Side-chain replacements in a minibinder against RaiA

Our target is the ribosome-associated translation inhibitor RaiA from Kribbella.

The target sequence is: MNTPVQLTVRGQVPEPDAKYAAGKVTQALNRLSTRVQHVHVVVSLGTNPANERPAAVEVEVVLDGSPLHVHATAATPAEAVDEAADRLRRQLSDVHDRSRSQRRIGAPRITVPVESEEDGDD

The starting minibinder is: PPPRRRRKKLVVMANKRNDDPDRFYIAAMMANEEPDVPVKWRYVHKDASRYTEAEARAAVRAVLARYGAVAEIERDGGGNLSAEAIVLVVEQ

Computed backbone of the complex, before any changes:
């Protein structure tokens, strides 16, 4: 993949798990690598003993100029990575089948007080 | 001179949580939609709440409305929700 994966680690995440996250996300994006403009993976591990899912992975991808976001939690970082990669692959399959630019719904809006009384003709 | 209006693309996502597949979180991002301006996505709203689908749909509409937009909410094959709109934002 030509776009480097940006990786952020929060908490006491073992280095092999962090490398695993970057590798799994890279693999999920492999077939789309020339269409990816940005990839950021955050791997975190919390310390709250009451939390049964202390590990979390977030993935932000800009693909064909449009954003995707994935979030998963699990008991361990490796499990959270696997879940996040699975969710990413599912979202990528939907984007691959359809262009998001063709799904425009909504109208441009001019925010109140753009100018005195007339817009656009000046 | 009057302020310029800029086209921006707003994408609002409500994605299923993996720890409770009946609940959603919200992420919304905005970028320039101009031919000579670099596209740079930034978050305009992030919400780690545990919304039901009905609440998630309302939250997506509320984010759209903050920027003066109304858009259809699409549901993908995995049950994730999204909406997008082009908005005009006054630059100072």
């Amino acid at each position: 993949m030509n776009t480097p994966v940006q990786l952020t680690v929060r908490g006491q995440v073992p280095e092999p798990d962090a490398k695993y996250a970057a590798g799994k996300v890279t693999q999920a994006l492999n077939r789309l690598s020339t269409r990816v403009q940005h990839v950021h993976v955050v791997v975190s591990l919390g310390t709250n003993p009451a939390n049964e899912r202390p590990a979390a992975v977030e993935v932000e991808v800009v693909l064909d100029g449009s954003p995707l976001h994935v979030h998963a939690t699990a008991a361990t970082p490796a499990e959270a990575v696997d879940e996040a990669a699975d969710r990413l692959r599912r979202q990528l399959s939907d984007v691959h089948d359809r262009s998001r630019s063709q799904r425009r719904i909504g109208a441009p809006r001019i925010t109140v007080p753009v100018e005195s009384e007339e817009d656009g003709d000046d | 001179p009057p302020p310029r209006r800029r086209r921006k693309k707003l994408v609002v996502m409500a994605n299923k949580r993996n720890d409770d597949p009946d609940r959603f979180y919200i992420a919304a991002m905005m970028a320039n939609e101009e031919p000579d301006v670099p596209v740079k996505w930034r978050y305009v709203h992030k919400d780690a709440s545990r919304y039901t689908e009905a609440e998630a749909r309302a939250a997506v509409r509320a984010v759209l409305a903050r920027y003066g937009a109304v858009a259809e909410i699409e549901r993908d094959g995995g049950g994730n929700l999204s909406a997008e709109a082009i908005v005009l934002v006054v630059e100072q």

All structures and effects on binding here are computed predictions, with no experimental test behind them.

We begin with R5H, in the binder's first strand, where Arg5 rests against the target's Val114. The replacement is computed to be unfavorable, so the starting design remains the current lead. No reliable binding arrangement emerges with histidine. Perhaps its short ring cannot reach the valine as arginine's long chain does.

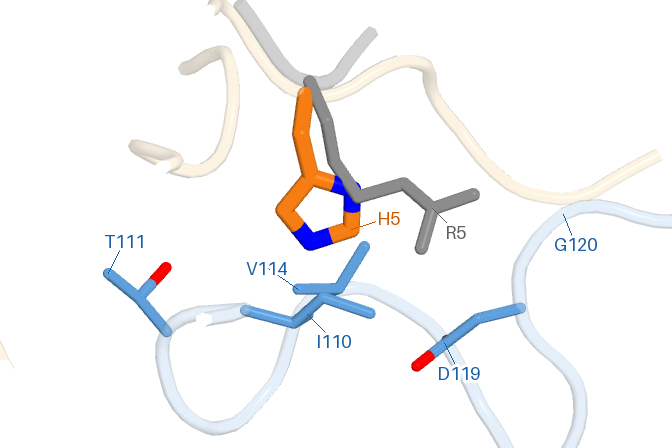
R5H, with the old side chain in gray, the new one in orange, and target residues including Ile110, Thr111 and Val114 in blue. Here and below, any dashes link polar atoms that lie close in one sampled model; some don't hold up in repeat predictions, and the text doesn't count them.

Next comes R17F, at a loop arginine that only grazes the target's Arg87. This is computed to be strongly unfavorable. The variant has no dependable placement on the target, and so faint an original contact does not explain so large a loss.

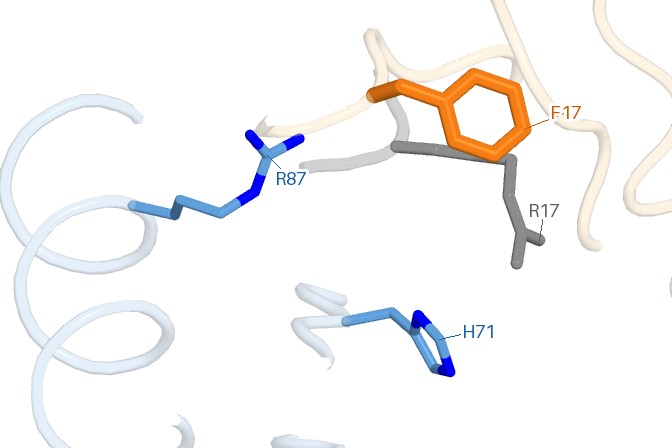
R17F beside the target's His71 and Arg87.

G78N puts a side chain on a loop glycine that has no lasting contact with the target. The computed effect is strongly favorable, and the variant becomes the current lead. The binder shifts, and Asn78 lies against the target's Arg90 and hydrogen-bonds to its backbone. Next door, the backbone of the binder's Gly77 gains a hydrogen bond to the target's Asp94. The small amide probably helps fasten this loop to the target's helix.

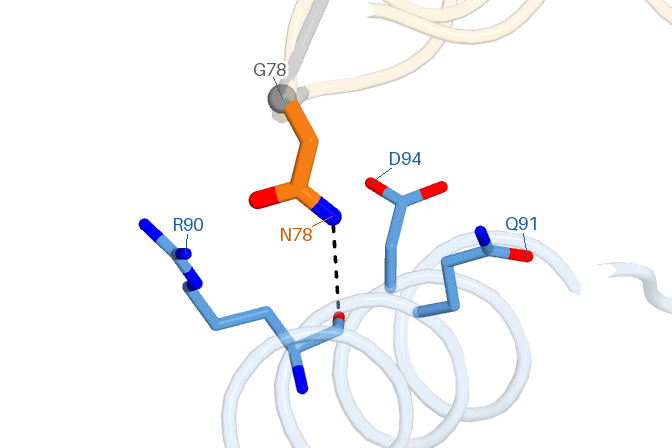
G78N with the target's Arg90, Gln91 and Asp94.

With Asn78 carried forward, consider M29E. Met29, in the binder's second strand, sits against the target's Glu60 and Pro67. Glutamate is computed to be highly unfavorable here. Its contacts cannot be assigned with confidence, but it would bring a negative charge up to Glu60 and take a nonpolar partner away from the proline.

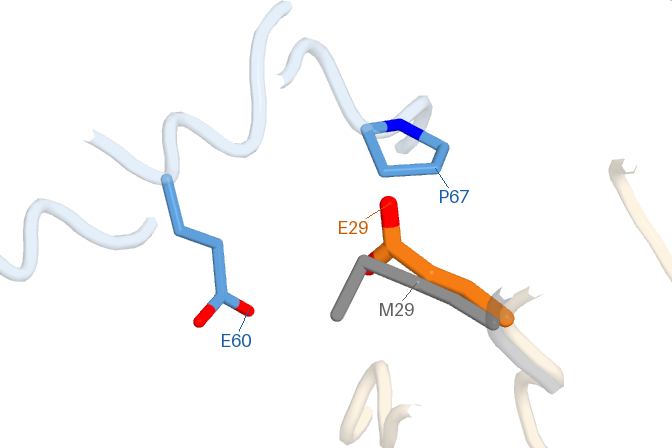
M29E next to the target's Glu60 and Pro67.

E72K reverses the charge of a loop glutamate that makes no consistent target contact. The result is computed to be about neutral, and we keep Glu72. Although the binder moves, lysine finds no steady partner either, which suggests that the sign of the charge matters little here.

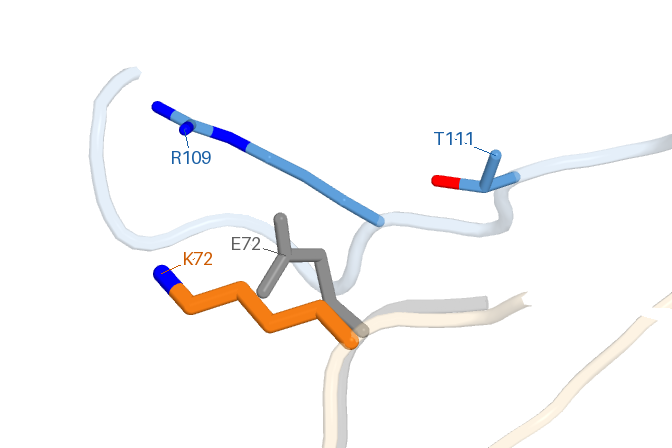
E72K with the target's Arg109 and Thr111.

Now take Y25F, in the second strand. Tyr25 lies against the target's His69 and His71, hydrogen-bonding to the backbone of both and to the His69 side chain. Removing just its hydroxyl is computed to be very unfavorable. The prediction no longer settles on a trustworthy complex. Since phenylalanine keeps the ring, the hydroxyl's hydrogen bonds are the likely missing ingredient.

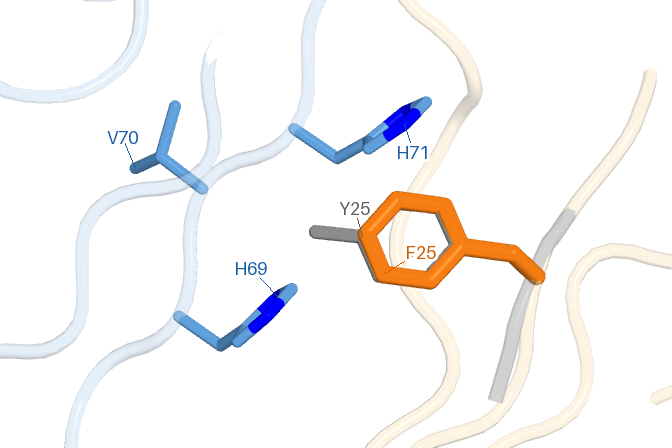
Y25F alongside the target's His69, Val70 and His71.

R17Y places tyrosine in the loop where Arg17 brushes the target's Arg87. This variant is computed to be strongly unfavorable relative to the current lead. Its position on the target is uncertain, as with phenylalanine, so adding a hydroxyl does not appear to make an aromatic ring acceptable here.

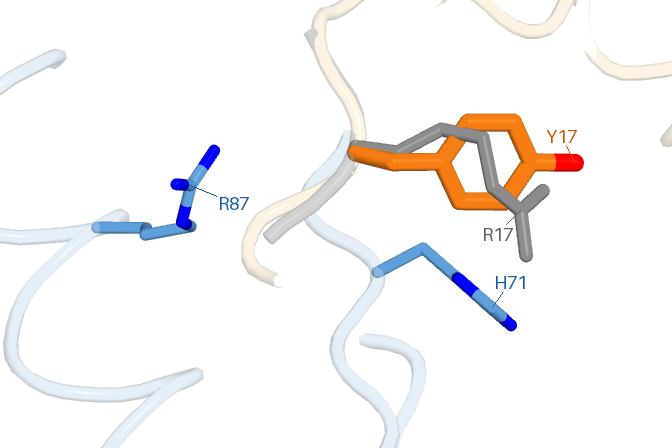
R17Y near the target's His71 and Arg87.

One residue along is N18L. Asn18 touches the target's Ala72 and Arg87 and hydrogen-bonds to the backbone of the target's Thr73. Leucine comes out as highly unfavorable in the calculation. We get no convincing bound structure, but leucine is roughly similar in shape and has no side-chain hydrogen bonding, which points to the lost amide.

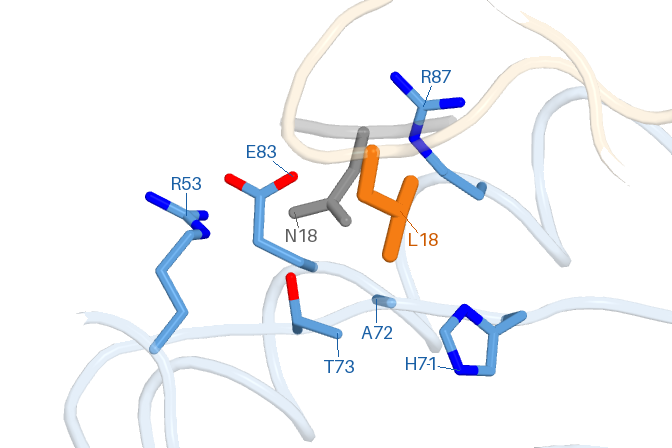
N18L among target residues including Ala72, Thr73, Glu83 and Arg87.

In E72W, tryptophan replaces the loop glutamate that has no regular partner on the target. The change is computed to be very unfavorable. The binding geometry becomes unclear, and no lost contact accounts for it. Because lysine is tolerated, a bulky ring disturbing the loop is a better guess than a need for negative charge.

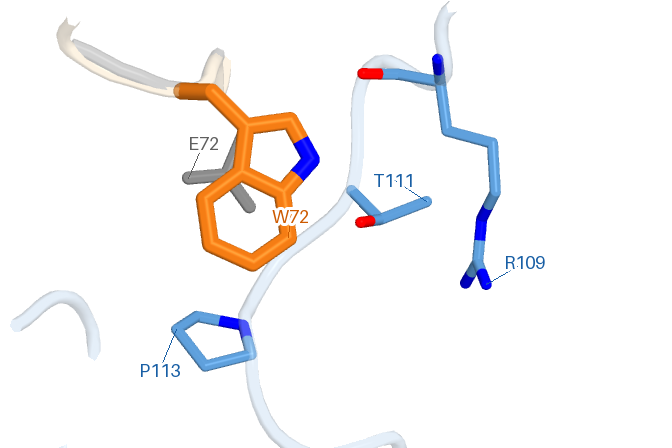
E72W with the target's Arg109, Thr111 and Pro113.

What about W41R? Trp41, in a binder loop, leans on the target's Val62 and Pro67. Arginine is computed to be strongly unfavorable. The variant cannot be placed reliably, plausibly because a flexible, charged chain is a poor substitute for a broad ring over this nonpolar patch.

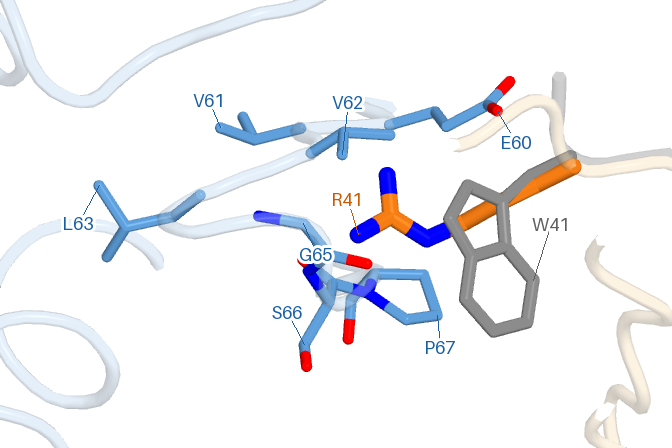
W41R and target residues including Val62, Gly65 and Pro67.

K46A shortens a lysine in the third strand that forms a salt bridge with the target's Glu58. The computed outcome is highly unfavorable. No well-defined complex results. Alanine has neither the reach nor the charge to pair with Glu58, so the salt bridge probably matters.

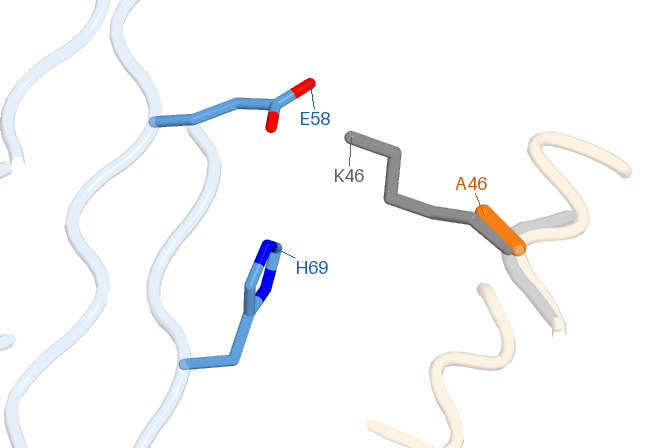
K46A beside the target's Glu58 and His69.

Back in the first strand, N15T replaces an asparagine that hydrogen-bonds to the backbone of the target's His69. Threonine is computed to be very unfavorable at this position. Its contacts remain uncertain. Although threonine is polar too, its shorter, branched side chain may not reach that backbone.

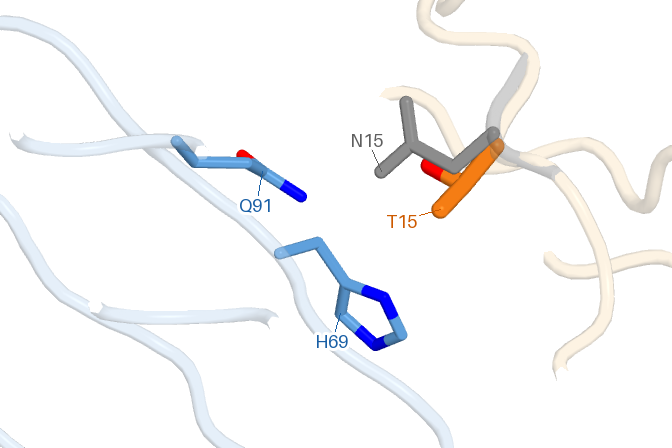
N15T with the target's His69 and Gln91.

R17E reverses the charge where Arg17 lightly meets the target's Arg87. This is computed to be strongly unfavorable. The binder shifts, and Glu17 only skims the target's His71 and Arg87, forming no salt bridge. Phenylalanine, tyrosine and glutamate all fall well short of arginine, which may support the loop's shape, though the contacts do not tell us why.

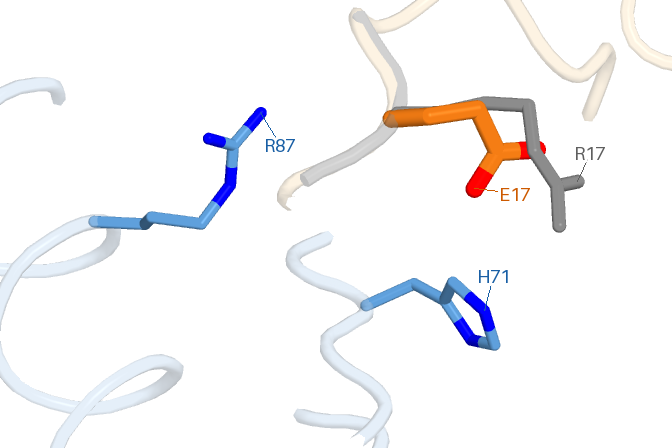
R17E next to the target's His71 and Arg87.

With N78E we change the asparagine that lies along the target's Arg90 and hydrogen-bonds to its backbone. The replacement is computed to be highly unfavorable, so Asn78 stays. In a shifted complex, Glu78 still touches Arg90 and even forms a salt bridge with it, but the backbone hydrogen bond is gone. Glycine lacks that bond too, suggesting that it is worth more here than a charge pair.

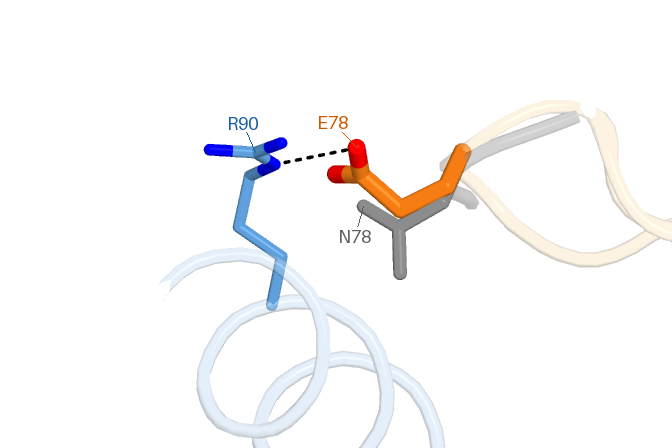
N78E with the target's Arg90.

V70T swaps a methyl group for a hydroxyl on a binder loop valine in marginal contact with the target's Ile110 and Thr111. Predicted binding is essentially unchanged, and the current lead stands. The binder repositions, and its Thr70 holds no persistent contact, so the valine's light touch probably contributes little.

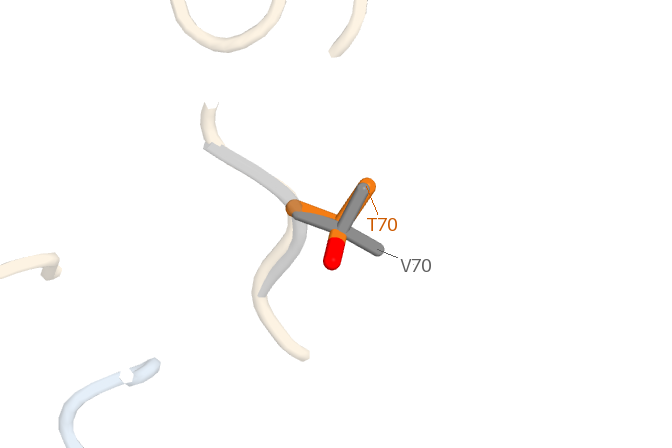
V70T in the binder, with no target residue near enough to be drawn.

A48Y puts tyrosine in place of a loop alanine that has no stable contact with the target. It is computed to be favorable, and this variant becomes the current lead. As the binder adjusts, Tyr48 nestles against the target's Glu58, His69 and His71 and hydrogen-bonds to Glu58 and His69. The binder's Tyr43 also gains contact with the target's Glu60. A ring tipped with a hydroxyl seems well suited to this polar surface, which alanine is too short to reach.

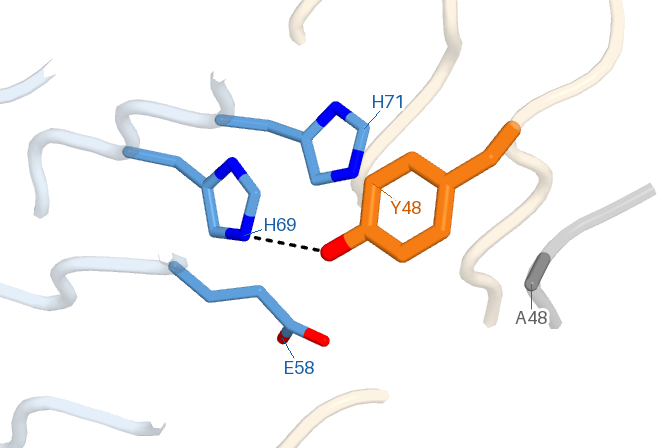
A48Y with the target's Glu58, His69 and His71.

The best design overall therefore carries G78N/A48Y. The pair is computed to be strongly favorable relative to the start, and the interface is modeled with confidence.

Its sequence is: PPPRRRRKKLVVMANKRNDDPDRFYIAAMMANEEPDVPVKWRYVHKDYSRYTEAEARAAVRAVLARYGAVAEIERDGNGNLSAEAIVLVVEQ

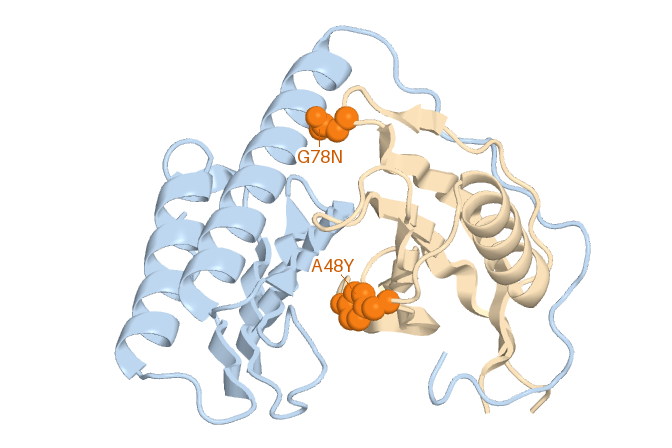
The whole final complex, with the target in pale blue, the binder in pale orange and the G78N/A48Y side chains as orange spheres.

So what does RaiA want from a binder? The predictions favor polar side chains that can reach its backbone. Along the target's strand through His69 and His71, and on to Thr73, that means asparagine at binder positions 15 and 18 and tyrosine at 25. On the target's helix, it means asparagine at binder position 78, facing Arg90. The predictions also favor a binder tyrosine at 48 against the target's histidines, and a lysine at 46 to pair with its Glu58. The nonpolar patch around the target's Val62 and Pro67 is best served, among the residues tried, by the binder's Met29 and Trp41.

The same predictions argue against giving up those hydrogen bonds to the backbone, even in exchange for a salt bridge. In the binder they disfavor glutamate at 29, arginine at 41, alanine at 46 and tryptophan at 72, while tolerating threonine at 70 and lysine at 72. They also favor keeping the binder's Arg5 and especially its Arg17, a reminder that a residue with very little target contact is not necessarily free to change.